Mutations in an antibody Fv modelled against a cyclophilin-like domain

An arginine on a β-strand marked the site on the target, a cyclophilin TM1367-like domain-containing protein from Nitrososphaerota. Around it lay acidic and aromatic side chains, several valines and polar loops. All structures and effects on binding described here were computed, and should be read as plausible estimates rather than measurements.

Target sequence: MQQPPAGSVSRFKLTIEIANKGSASAELVRHLAPLTSNAILKALPLQDRIHRYADKFAYIETGLVIGAEKQKTQFRRGDLAYLTTNGSICVFLQDATVQPMNPLGIITGNIEVVESSQPGDVMVVKKA

Starting Fv: VH: QVQLVQSGAEVKKPGASVKVSCKASGYSITSHIINWMRQAPGQGLEWMGWIIHYYDFKTYADKFQGRVTFTLDTSISTAYMELSRLRSDDTAVYYCARESYDEEKDIWILDIWGQGTLVTVSS VL: DVVMTQSPLSLPVTLGQPASISCRSSQSLLLFFGSSKLHWYLQKPGQSPQLLIYLASNRASGVPDRFSGSGSGTDFTLKISRVEAEDVGVYYCMQSLRKKWTFGQGTKLEIK

A model of the two together, with the target as the first chain:
């Protein structure tokens, strides 16, 4: 009997740190996009300069190349998603309809630190 | 005014290392990302990677991973690129460039370039 | 990697005549609500590269209006309406869609 893979049905707690400004808490919800979630978890910590698209979402490029997985176009404030176009983790700051992205999880606390961040701030996504 | 001034030309033997400096003036080196490119004789530009002040965070192009190191010395406003285990095909002009953010367009661009540093690797 | 392909690689032009340079990318450079992440640089003889055009069509500060960029997605064009002697050099397109930035091979513009 094989052991189930780590994280097969569970949520993984993350810290989303904005360097010198504070941290938000988040969870990867593995069943939303298991292959994407596993690839991200193996690559942590991930960090980059913050990009913003208006007030819709903040994102960092991961350098990962991951294909489409269970994509959706509608996201709510606090959702995490993977944009396959340029390999980005997106943090939604408002409800939005966007191009298809792989769903990843949710912010569970202090989203205000991400919302107050500016382009050029460094975001670090790491295990909690 | 705002400028990046690089160290002078170097001649190295295969197997050696080279460290190119890039001194910023007219702005705070901690306020912008520094990118490194190179240009071999008769060839086009090749991106090598970049460094951000925060956490000494760096990204290297896959081709250079394991051979290149970027560092910053903020006390003297200077970025460094060190390339090890040099080969003859590493002969090139090496450039540093400042990456600036344009808030209106929500885009990062390379707006200020150093003058280039010729590194010659010969046996 | 995103491969950038320029044409032509050598462009001799008579002074005062127009010039046109093509750049193609191996994938679309359009992010879903912005301009294409495509930029043009000029490297004049003996100088470092300088930004000419950003986001496909916007002229950088101090760039004369005889330079224009166009295109979207995968196909882009840089035009010079009337070539002047100071325009001699190598022109590069560059993509910034992915953080591993890549350049085209370069187009050497020279006066014939």

Binder residues carry HC (heavy chain) or LC (light chain), and residues without a prefix belong to the target. Numbering is sequential along each chain. Each variant was compared with its parent, the best design up to that point.

In the starting model, Arg49 formed a salt bridge with HC Glu99 and was flanked by HC Ile33, HC Ile52 and HC Trp108. CDR-H2 reached toward Ala19 and Val124, CDR-L1 toward Phe57 and Gln99, and CDR-L3 toward Glu61 and Asn86.

1. HC D106W + LC F32N + LC F33I + LC L97M was expected to be a weaker binder than the starting design. In CDR-L1, LC Asn32 kept the backbone hydrogen bond to Gln99 but lost the phenylalanine's nonpolar contacts with Phe57 and Val98. HC hydrogen bonds to Glu17 and His51 also disappeared. New contacts from HC Trp106 to Ala54, the LC Ile33 backbone to Tyr53 and LC Met97 to Thr85 apparently did not compensate.

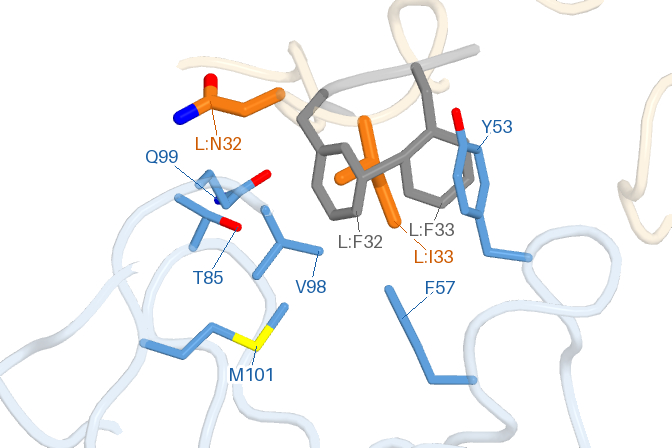
LC F32N + LC F33I near Tyr53, Phe57, Val98 and Gln99, with old side chains gray, new ones orange and target residues blue. The close-ups each come from a single predicted structure, whose polar contacts are dashed; some don't hold up in repeat predictions, and the text doesn't count them.

2. HC Y101I + LC R98S + LC W101E also gave a weaker predicted binder. HC Ile101 still lay against Pro119, but LC Ser98 in CDR-L3 lost the arginine's contact with Asn86 and its hydrogen bond to the Thr85 backbone, probably for lack of reach. LC Leu97 also left Asn86, and LC Glu101 found no lasting partner.

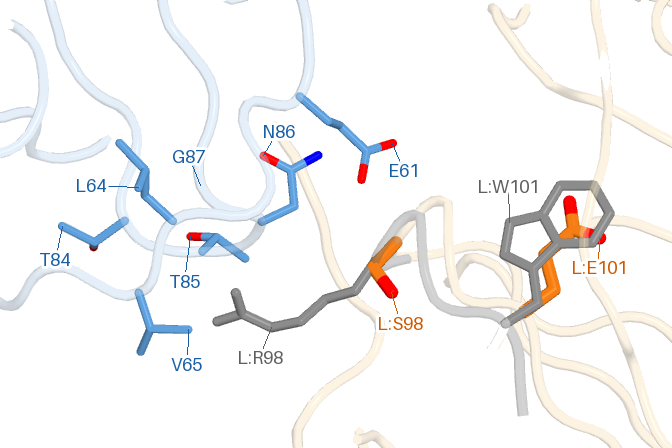
LC R98S + LC W101E, shown with Glu61, Thr85 and Asn86.

3. With HC I52E + HC W108E + LC L30N + LC F32R, a much weaker binder was expected. The complex could not be modelled reliably, so the new contacts were unknown. Charged groups had replaced hydrophobic side chains facing Arg49, His51, Phe57 and Val98, and may have been costly to bury, even where glutamate could complement Arg49.

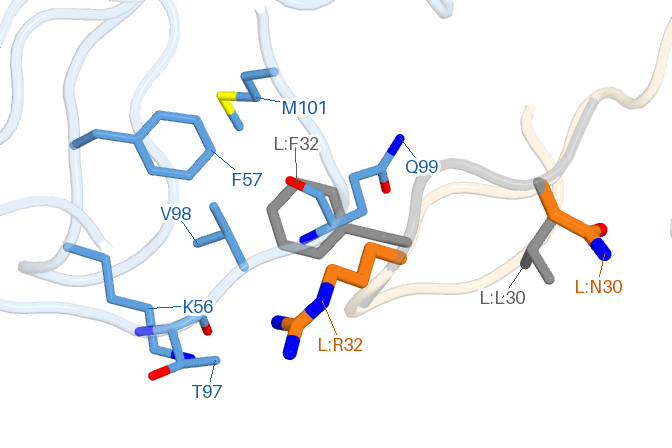
LC F32R + LC L30N laid onto the parent's pose, near Phe57, Val98 and Gln99.

4. HC Y55D + HC F57I + LC F32V was predicted to bind far more weakly. It too lacked a dependable placement on the target. The mutations removed aromatic rings that had met Glu17, Ala19 and Val124 (HC Tyr55), Gln47 and Asp48 (HC Phe57), and Phe57 and Val98 (LC Phe32). Their individual effects could not be separated.

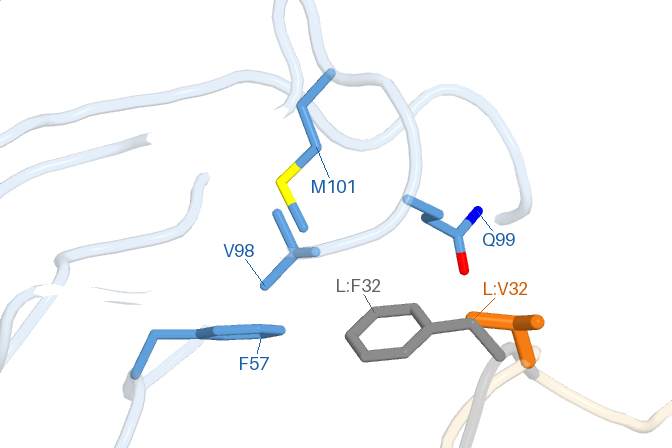
LC F32V beside Phe57, Val98 and Gln99.

5. For HC D106R + LC G34R + LC R98T + LC K99E, the expectation was again much weaker binding. No reliable complex emerged. In the parent, LC Lys99 formed a salt bridge with Asp48 and hydrogen bonds with Glu61, so a glutamate there could have been repelled. The arginine that bonded to Thr85 was also removed.

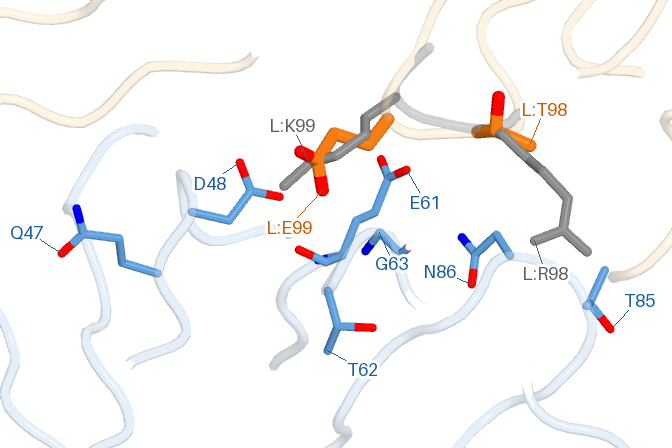
LC K99E + LC R98T superimposed on the parent's pose, with Asp48, Glu61, Thr85 and Asn86.

6. HC F57W + HC W108R + LC S35D + LC R98G was expected to be a far weaker binder. In CDR-H3, HC Arg108 lost the tryptophan's contacts with Gly120 and hydrogen bond to His51, and placed a presumably unfavorable positive charge beside Arg49. LC Gly98 gave up the bond to Thr85. HC Trp57 kept the existing contacts, while LC Asp35 made no steady ones.

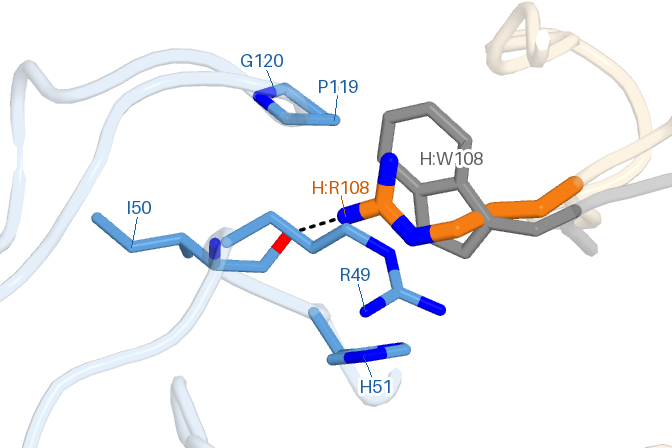
HC W108R next to Arg49, His51 and Gly120.

7. HC D106Q + HC W108F + LC F32V + LC K100P left predicted binding about unchanged, and the starting design remained the parent. HC Phe108 could not hydrogen-bond to His51, but it retained the tryptophan's packing and added Pro119. LC Val32 held only Gln99, and LC Lys99, beside the new proline, lost its hydrogen bonds with Glu61. HC Gln106 stayed peripheral.

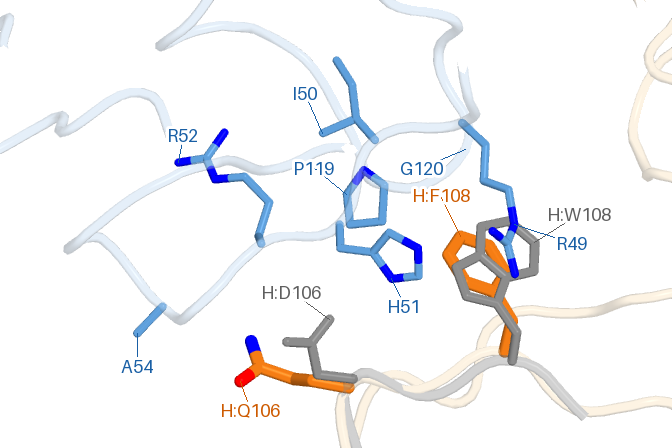
HC W108F + HC D106Q among Arg49, His51, Arg52, Ala54 and Pro119.

8. HC Y54K + HC W108F + LC F32V + LC K37R was expected to be a stronger binder and became the parent. HC Phe108 again added Pro119, while LC Val32 now nestled against Tyr53, Phe57 and Val98, keeping its backbone bond to Gln99. HC Lys54 lost the tyrosine's contacts with Ala19 and Asn20, and LC Arg37 only grazed Tyr59. Variant 7 shared HC W108F + LC F32V, so the difference lay in the other mutations of either variant, though the contacts did not reveal which.

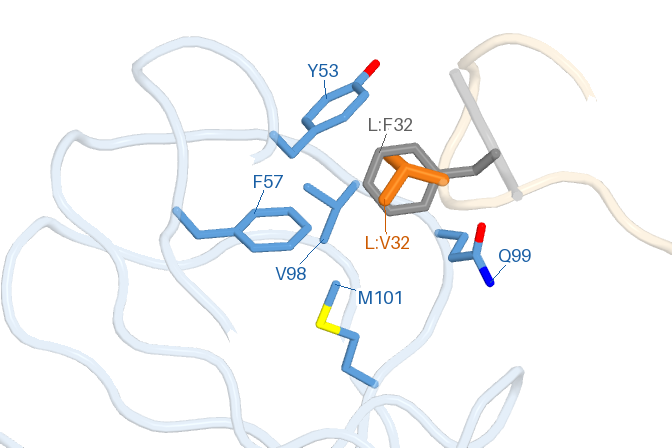
LC F32V with Tyr53, Phe57, Val98 and Gln99.

9. Adding HC I52S + HC Y55N + LC F33Y produced a stronger predicted binder, which was carried forward. The mutated residues explained little: HC Ser52 remained marginal, HC Asn55 lost a hydrogen bond to Asn20, and LC Tyr33 kept Val98 but not Gln99. Elsewhere, HC Lys54 gained a salt bridge with Asp121, and LC Arg37 a hydrogen bond to Tyr59. Smaller neighbors in CDR-H2 may have let the lysine reach its partner.

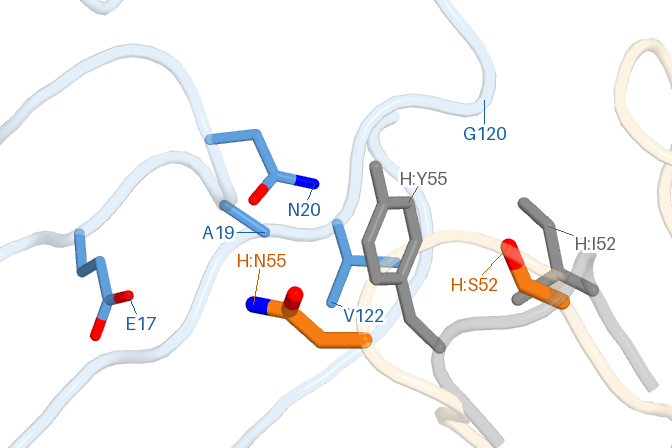
HC Y55N + HC I52S near Ala19, Asn20 and Val122.

10. HC K54Y + HC N55L + HC K58L was expected to bind more weakly than this new parent. The restored tyrosine regained Ala19 and Asn20 at the expense of the Asp121 salt bridge, and neither leucine made substantial contact. This suggested that the charge pair was worth more here than the ring's packing.

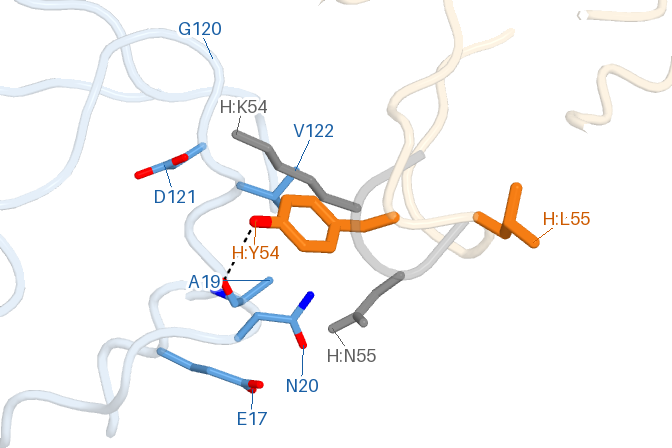
HC K54Y + HC N55L, shown with Ala19, Asn20 and Asp121.

11. HC K54R + LC L30N + LC K99V + LC W101Q made for a much weaker binder in the prediction. Although still positive, HC Arg54 bonded to Asn20 instead of Asp121, so charge alone seemed insufficient. HC Asp106 also lost Arg52. LC Val99 gained packing and a backbone bond with Glu61, which the parent's lysine by now only brushed, but it removed a positive charge near that acid.

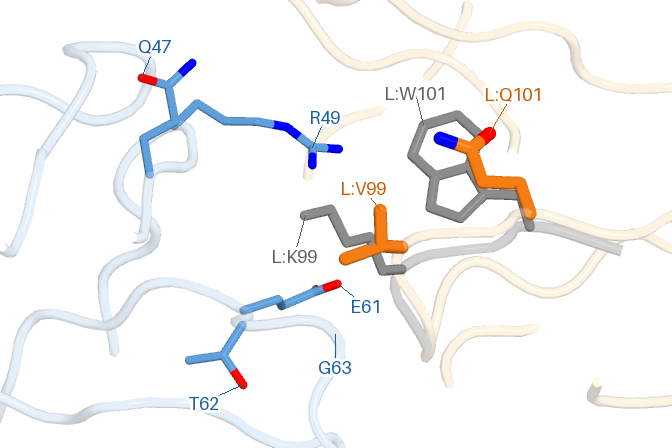
LC K99V + LC W101Q near Gln47, Arg49 and Glu61.

12. HC F57P + HC F108M + LC L31R + LC S96I was likewise expected to be far weaker. The Fv shifted on the target. HC Met108 lacked the ring's contacts with Arg49 and His51, LC Arg31 abandoned the leucine's place against Leu83, Thr85 and Asn86, and HC Pro57 lost Gln47. The Asp121 salt bridge also broke. Gains such as LC Ile96 against Arg49 and an LC Arg37 salt bridge with Glu61 evidently fell short.

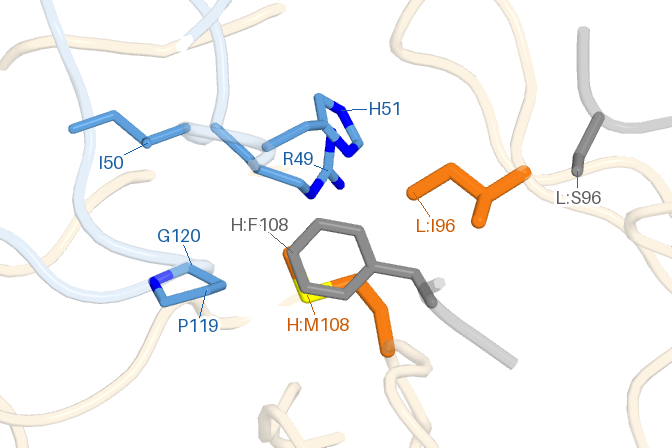
HC F108M + LC S96I beside Arg49, His51 and Pro119.

13. From HC I33F + HC F57I + LC L97F, a weaker binder was expected. HC Phe33 in CDR-H1 kept Arg49 and added Val122, and LC Phe97 matched the leucine's contacts with Thr85 and Asn86. However, HC Ile57 no longer reached Val124, and HC Asp106 lost both Arg52 and its hydrogen bond to the Ala54 backbone. These losses may have outweighed the gains.

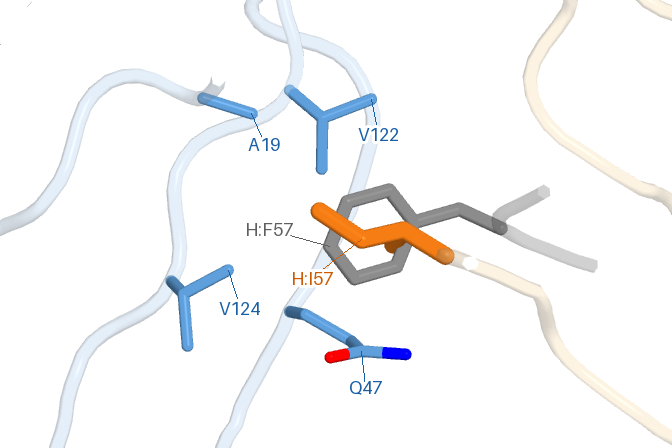
HC F57I with Gln47, Val122 and Val124.

14. HC I33F + HC D106H + LC L97F was predicted to be a weaker binder. HC Phe33 added Gly120, but HC His106 only skimmed Arg52 and lacked the aspartate's bond to Ala54, while LC Leu31 lost Thr85. Both new phenylalanines were shared with variant 13, so their bulk may have disturbed the fit, although neither was tested alone.

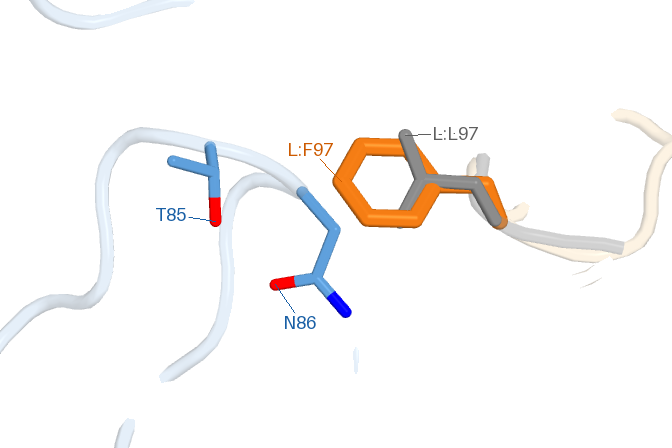
LC L97F next to Thr85 and Asn86.

Variant 9 was the best design overall and was expected to be a much stronger binder than the start, with a confidently modelled interface. It carried HC I52S + HC Y54K + HC Y55N + HC W108F + LC F32V + LC F33Y + LC K37R.

Final Fv: VH: QVQLVQSGAEVKKPGASVKVSCKASGYSITSHIINWMRQAPGQGLEWMGWISHKNDFKTYADKFQGRVTFTLDTSISTAYMELSRLRSDDTAVYYCARESYDEEKDIFILDIWGQGTLVTVSS VL: DVVMTQSPLSLPVTLGQPASISCRSSQSLLLVYGSSRLHWYLQKPGQSPQLLIYLASNRASGVPDRFSGSGSGTDFTLKISRVEAEDVGVYYCMQSLRKKWTFGQGTKLEIK

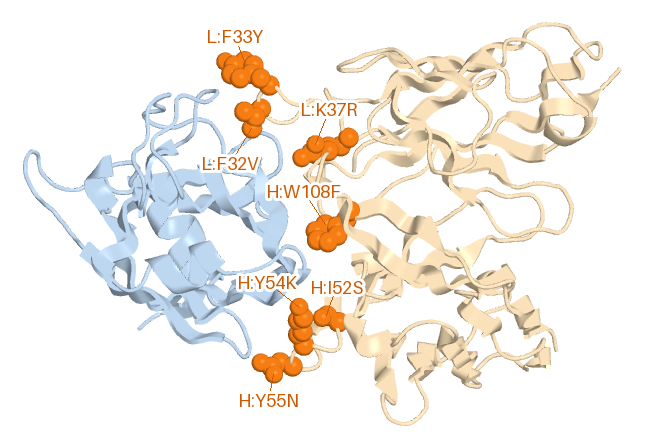
The final complex, with the target pale blue, the binder pale orange and side chains that differ from the start as orange spheres.

Because mutations always came in groups, preferences at single positions remained inferences. The predictions favored enclosing Arg49 with an acid at HC 99, nonpolar support from HC Ile33 and HC Trp50, and an aromatic ring at HC 108 that also covered His51 and Pro119. Around this core, they favored lysine at HC 54 for Asp121, with small polar neighbors, phenylalanine at HC 57 for Val122 and Val124, and aspartate at HC 106 for Arg52 and Ala54. On the light chain, they favored LC Leu31, LC Leu97 and LC Arg98 along the Thr85–Asn86 loop, a nonpolar residue at LC 32 with its backbone bonded to Gln99, and LC Arg37 for Tyr59. They disfavored combinations that placed charge at HC 108, LC 31 or LC 32, shortened LC Arg98, replaced LC Lys99, or enlarged HC 33 and LC 97 together.